Side-chain replacements in a minibinder against a TusA family sulfurtransferase

The target was a sulfurtransferase TusA family protein from Wenzhouxiangella.

Target sequence: MKTPPGSPANTDPEFDRQLDVRGQDCPVPALQARRCLDAMTAGQVLEVLATDPLAELDLQILCERLGHELLAARERAGELAIRIRVSGSRRAGAG

Starting binder sequence: SLFDLYKRKVKLIAKRNGEDDEEFIDDLFDFIVESAKGSEDAMFGILDFFASNPKEFIEYYEAAR

Predicted complex (target, then binder):
Amino acid sequence: MKTPPGSPANTDPEFDRQLDVRGQDCPVPALQARRCLDAMTAGQVLEVLATDPLAELDLQILCERLGHELLAARERAGELAIRIRVSGSRRAGAG
Amino acid sequence: SLFDLYKRKVKLIAKRNGEDDEEFIDDLFDFIVESAKGSEDAMFGILDFFASNPKEFIEYYEAAR
Repeated sequence: MKTPPGSPANTDPEFDRQLDVRGQDCPVPALQARRCLDAMTAGQVLEVLATDPLAELDLQILCERLGHELLAARERAGELAIRIRVSGSRRAGAG
Repeated sequence: SLFDLYKRKVKLIAKRNGEDDEEFIDDLFDFIVESAKGSEDAMFGILDFFASNPKEFIEYYEAAR
């Protein structure tokens, strides 16, 4: 049988959890994202879907406060997809 | 920095509500910072209230100077 063409990999987004808060206004997106992140383990990725532009800024603030890593923010047709990698304090992170 | 992100949040909320004067926005941000008295929890709460009630907060600020 024919083999498929080379690697099927493209830059498909990968995440471990998705939170859909489209249509919700500040502060709801950041509050819900924090609860998700607190329940996740280090290295896992949360994708947040939002429509309020303040949500991206709130998530940036959250990541700075808690030490999580903001990996990407994409906008398409007024919708935001924001990816955050959980940074665990389980590993002693001497800076 | 977190401080810069807070300032961007104040600017975005103010502009969303018709305030485009950079000096006004800077003074509003300074008022918020001073009101928080160095408490990061207070800062977050004040910014959250501003985001949720922008016109009422600006009205309060203008009355308080």

All structures and binding effects described here were predicted by a model, and none is an experimental finding.

The first design carried L12M, in helix 1 of the binder, where Leu12 had rested against the target's Leu54. Predicted binding improved relative to the starting sequence. Met12 kept that contact and also reached the target's Pro53, so its longer, flexible side chain probably covered more of this nonpolar patch. The design became the incumbent, the best so far and the basis for further replacements.

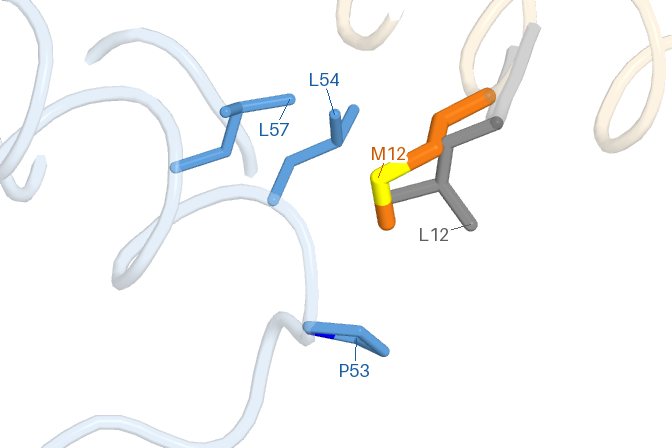
L12M, with the old side chain in gray, the new one in orange, and target residues Pro53, Leu54 and Leu57 in blue. In every panel, a dashed line is a polar contact in that particular model; a bond that most other predictions lack is treated as absent in the text.

L5Y/K9M also altered helix 1. The binder's Leu5 had touched the target's Leu57, Gln60 and Ile61, while its Lys9 had lain against target Leu57 and Ile61 and formed a salt bridge with Asp58. Predicted association was strongly disfavored relative to the incumbent. No reliable bound arrangement emerged. Losing the charge pair was a plausible cause, although the bulky tyrosine may have contributed.

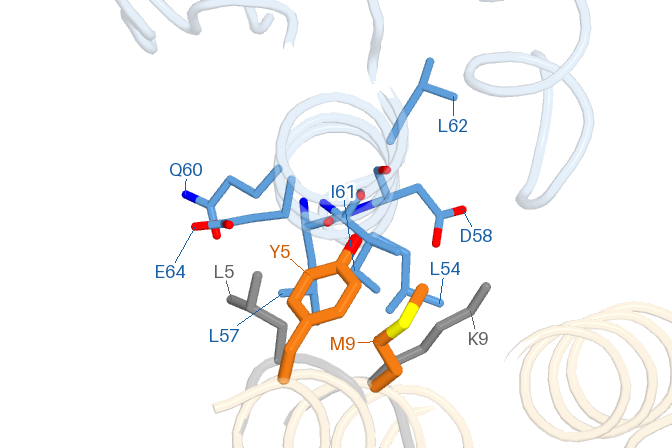
L5Y/K9M laid onto the incumbent's pose, near target Leu57, Asp58, Gln60 and Ile61.

K9E/E40Q/F44M reversed the charge of binder Lys9 and changed helix 3, where Glu40 had grazed the target's Arg65 and Phe44 had leaned on it. The complex was expected to form far less readily, and its geometry was uncertain. A carboxylate facing target Asp58 was probably unfavorable, but the three effects could not be separated.

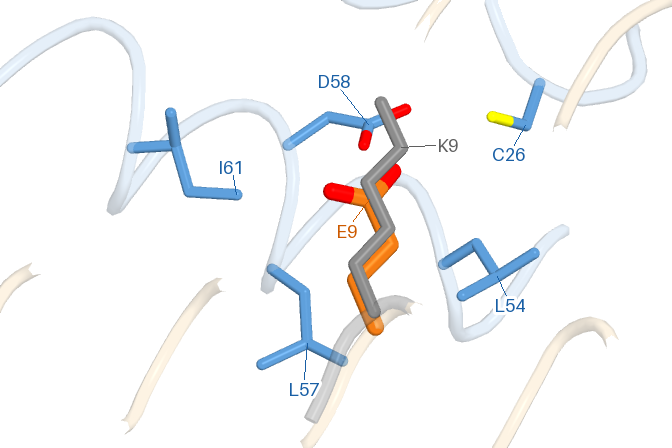
K9E with target Leu57, Asp58 and Ile61.

In L2F/R16L/E40L, the replaced binder residues were Leu2, which had touched target Ile61 and Arg65; Arg16, which had paired with target Asp52 and lain against Leu54; and Glu40, at the edge of target Arg65. Of the two designs, the incumbent was by far the better predicted binder. The variant could not be placed with confidence, perhaps because leucine could complement neither of those charged target residues.

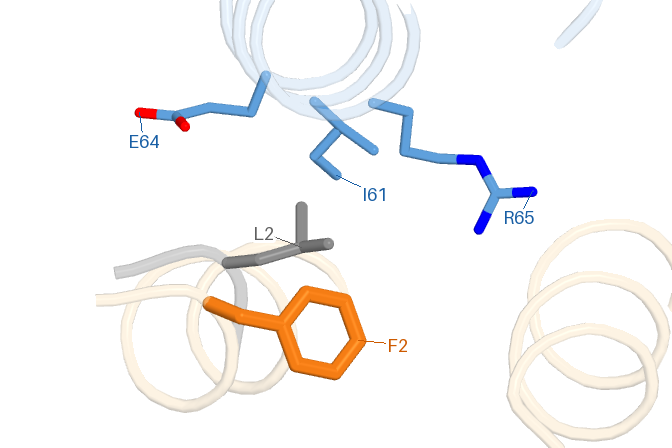
L2F superimposed on the incumbent's pose, beside target Ile61, Glu64 and Arg65.

L2W changed only the binder's Leu2, next to target Ile61 and Arg65. The variant lost predicted affinity. Trp2 found no lasting contact with the target, suggesting that the large indole ring could not settle where leucine had fitted.

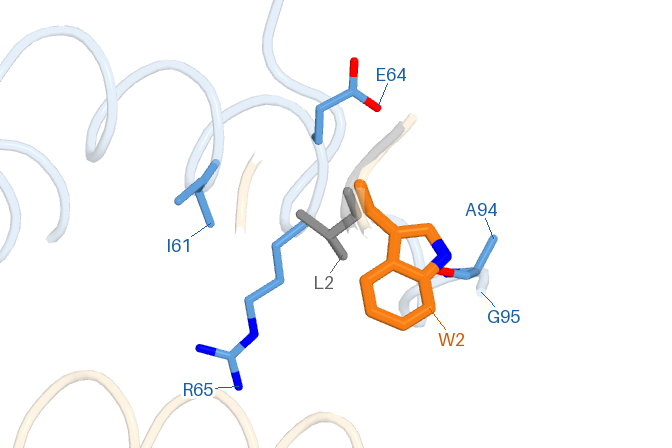
L2W with target Ile61, Glu64 and Arg65.

F44Y/A51E altered helix 3, where Phe44 had touched target Arg65 and Ala51 had touched target Cys26. Computed binding improved, and this design became the incumbent. Binder Tyr44 met both Ile61 and Arg65 of the target. Binder Glu51 spread across target Cys26, Pro27 and Leu54 but approached the like charge of Asp58, and binder Met12 lost contact with target Pro53. The added packing may have outweighed those costs, though neither replacement could be credited alone.

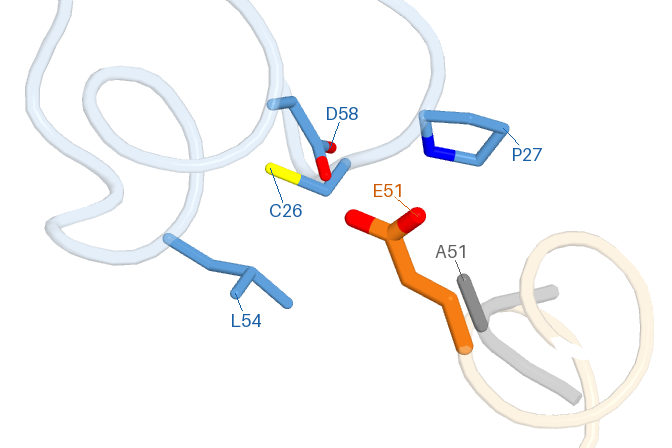
A51E among target Cys26, Pro27, Leu54 and Asp58.

L5Y/E40Y/E51S replaced the binder's Leu5, against target Leu57, Gln60 and Ile61; its Glu40, now salt-bridged to target Arg65; and its new Glu51. Modelled association was heavily disfavored relative to the incumbent. Binder Tyr5 exchanged target Leu57 for Glu64, while binder Tyr40 and Ser51 only brushed target Arg65 and Cys26, respectively. A hydrogen bond from binder Tyr6 to target Arg65 also disappeared. Weaker engagement of that arginine probably mattered more than the packing gained elsewhere.

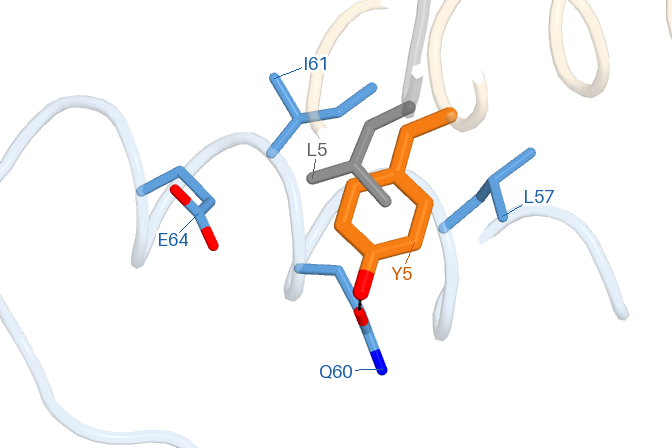
L5Y beside target Leu57, Gln60, Ile61 and Glu64.

L5F/R16G/E51V again replaced binder Leu5 and Glu51, this time with Arg16, the partner of target Asp52 and Leu54. The complex was predicted to form much less readily, and no dependable structure resulted. Glycine could not keep the salt bridge and tends to destabilize helices, which offered a possible explanation without excluding the other replacements.

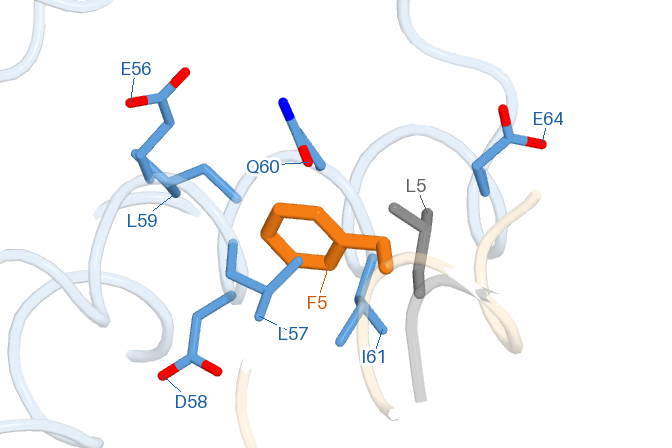
L5F laid onto the incumbent's pose, near target Leu57, Gln60 and Ile61.

L5R/E40L exchanged the binder leucine lying on target Leu57, Gln60 and Ile61, and the binder glutamate paired with target Arg65. Between incumbent and variant, the prediction favored the incumbent by a wide margin. The variant's placement was too uncertain to read contacts from. Removing the negative charge at binder position 40 may have been responsible, but this design did not isolate it.

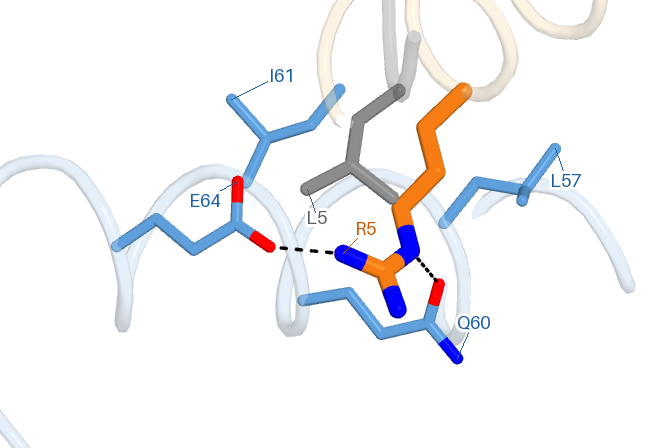
L5R with target Leu57, Gln60, Ile61 and Glu64.

L2K/Y6Q/K9E changed three helix 1 residues that had touched target Ile61. Binder Leu2 and Tyr6 had also contacted target Arg65, and binder Lys9 had paired with target Asp58. The variant lost a great deal of predicted affinity and had no well-defined binding mode. It plausibly gave up nonpolar packing while bringing like charges toward both of those charged residues.

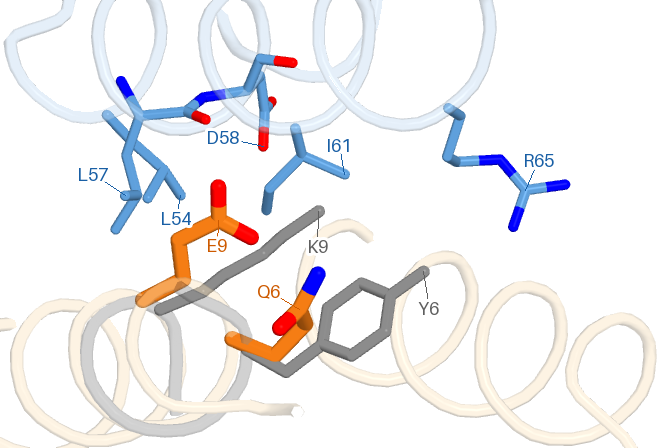
K9E and Y6Q overlaid on the incumbent's pose, with target Asp58, Ile61 and Arg65.

R8K/D48Q/E51A involved binder Arg8, which had rested on target Leu57; binder Asp48, which then had no stable contact; and binder Glu51, on target Cys26, Pro27 and Leu54 and near Asp58. Predicted binding improved, and all three replacements passed into the incumbent. Lys8 still touched target Leu57, Gln48 skimmed target Pro27 and Leu31, and Ala51 just reached target Cys26. Binder Met12 regained target Pro53. Removing two negative charges may have eased repulsion from the target, although no single replacement was shown to be responsible.

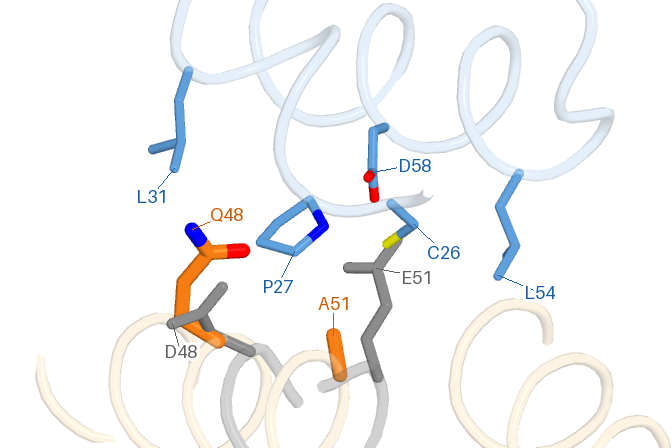
E51A and D48Q near target Cys26, Pro27, Leu31 and Asp58.

K9E was then made alone, at the binder lysine that had bridged to target Asp58 and lain along Leu57 and Ile61. Computed association was disfavored relative to the incumbent. Glu9 kept both nonpolar contacts but set its negative charge near target Asp58, and binder Met12 slipped off target Pro53. Since the packing at position 9 survived, the change from attraction to repulsion was the likely cause.

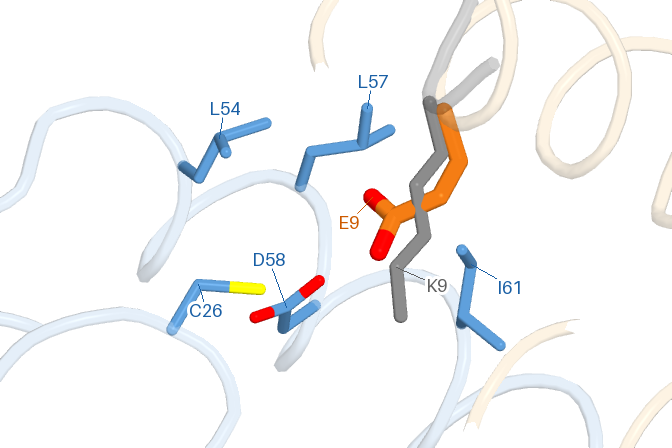
K9E beside target Leu54, Leu57, Asp58 and Ile61.

E40W replaced only the helix 3 glutamate that had paired with target Arg65. The complex was expected to form far less readily. Trp40 made no persistent contact, binder Tyr6 lost its hydrogen bond to target Arg65, and binder Tyr44 left target Ile61. The salt bridge may therefore have helped organize the neighboring contacts, though tryptophan's bulk could also have disturbed them.

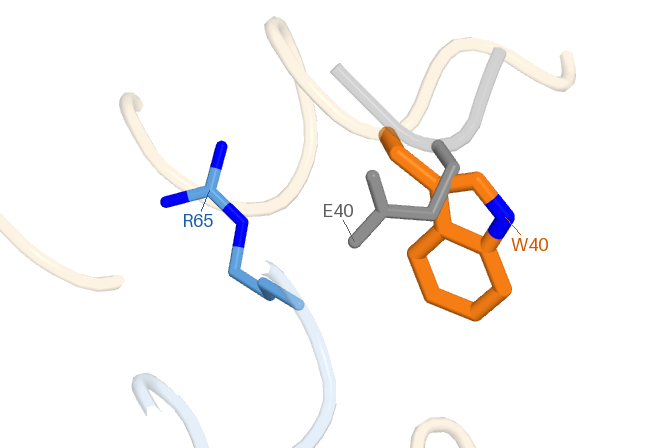
E40W with target Arg65.

In L2Y/D41N/A51V, binder Leu2 had touched target Ile61 and Arg65, binder Asp41 had formed a salt bridge with that arginine, and binder Ala51 had grazed target Cys26. Of the two designs, the much better modelled binder was the incumbent. Tyr2 touched only target Glu64, Asn41 offered target Arg65 a neutral hydrogen bond, and Val51 sat against target Cys26 and Pro27. The added valine packing apparently could not offset what was lost at the other two positions.

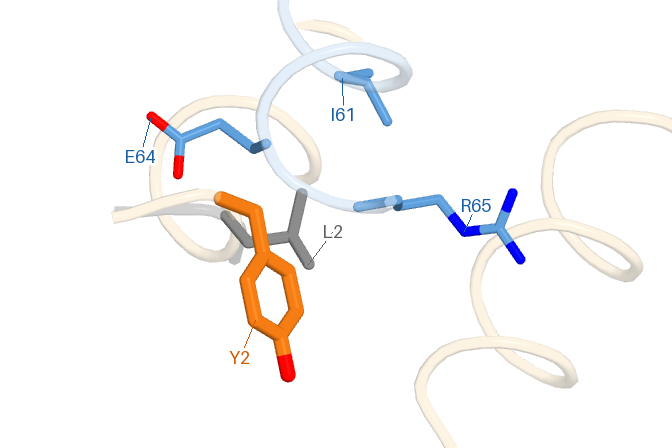
L2Y near target Ile61, Glu64 and Arg65.

R16V removed the helix 1 arginine that had paired with target Asp52 and covered Leu54. The variant's predicted affinity fell sharply. Val16 had no consistent contact with the target, although binder Ile13 now settled against target Leu54. A short, neutral side chain presumably lacked both the reach and the charge that this position called for.

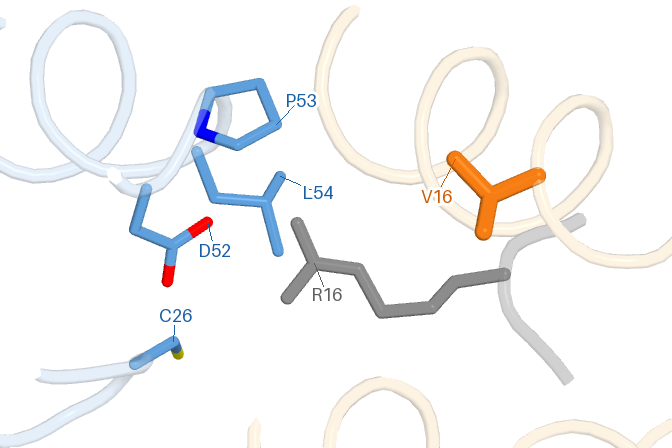
R16V with target Asp52, Pro53 and Leu54.

K9D put aspartate in place of binder Lys9, the partner of target Asp58, Leu57 and Ile61. Predicted binding weakened greatly relative to the incumbent, and no trustworthy pose was found. Aspartate probably brought the same repulsion as glutamate with less chain available for packing, which would fit the larger loss.

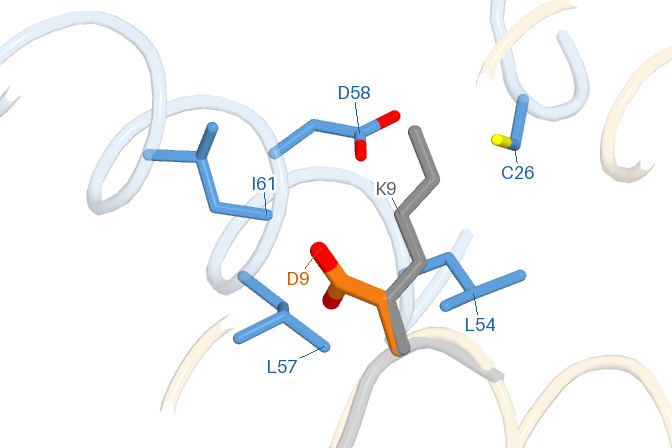
K9D laid onto the incumbent's pose, near target Leu57, Asp58 and Ile61.

L5R/I13L/E40D changed binder Leu5, on target Leu57, Gln60 and Ile61; binder Ile13, in light contact with target Leu54; and binder Glu40, paired with target Arg65. Predicted association was favored over the incumbent, and the replacements were kept. Arg5 preserved the leucine's contacts while adding a hydrogen bond to target Gln60 and a salt bridge to target Glu64. Leu13 lay against target Leu54, and Asp40 maintained the bridge to target Arg65. Binder Leu2 and Ala51 also gained contact with target Glu64 and Pro27, respectively. The contrast with L5R/E40L suggested that arginine suited position 5 provided position 40 stayed acidic, although I13L may also have helped.

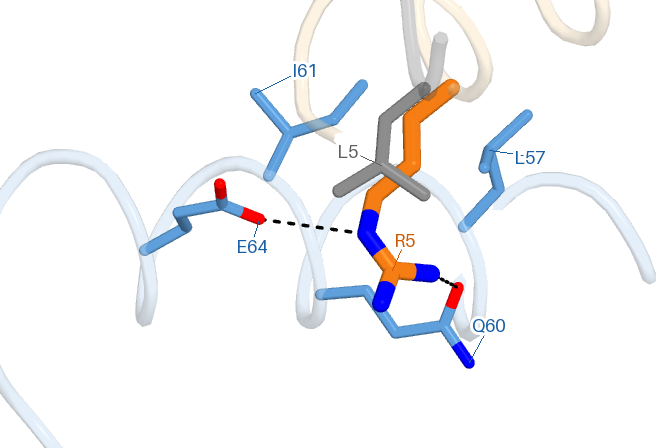
L5R among target Leu57, Gln60, Ile61 and Glu64.

This design was the best overall. It carried L5R/R8K/L12M/I13L/E40D/F44Y/D48Q, had a confidently modelled interface, and was predicted to bind far better than the starting binder.

Final binder sequence: SLFDRYKKKVKMLAKRNGEDDEEFIDDLFDFIVESAKGSDDAMYGILQFFASNPKEFIEYYEAAR

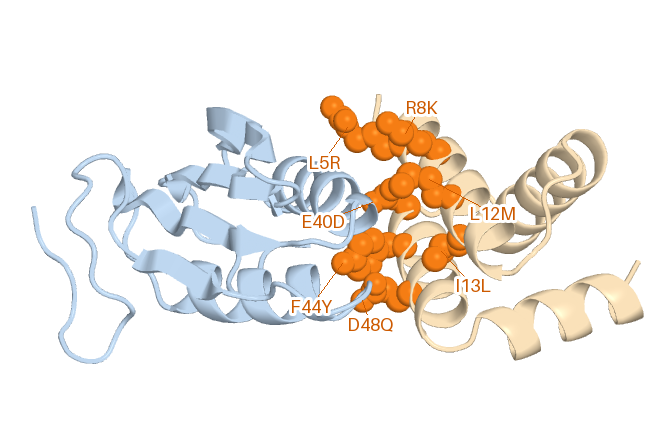
The whole final complex, with the target in pale blue, the binder in pale orange, and side chains that differ from the start as orange spheres.

The predictions favored a binder that covered the target's nonpolar Leu54, Leu57 and Ile61 while matching the charges around them. On helix 1, this meant long, positive side chains able both to pack and to form salt bridges: Lys9 for target Asp58, Arg16 for target Asp52 and, on less direct evidence, Arg5 for target Glu64. On helix 3, it meant acidic residues at positions 40 and 41 facing target Arg65.

For packing, the predictions favored binder Leu2 and Met12, the latter being the only gain traced to a single replacement. The best design also used its Tyr6 and Tyr44 against target Ile61 and Arg65, its Lys8 against target Leu57 and its Leu13 against target Leu54, with neutral residues at binder positions 48 and 51. The computed results argued against an acid at binder position 9, a short neutral residue at 16, loss of the acid at 40, and aromatic rings at 2 or 5, though the rings at 5 were only tried alongside other replacements.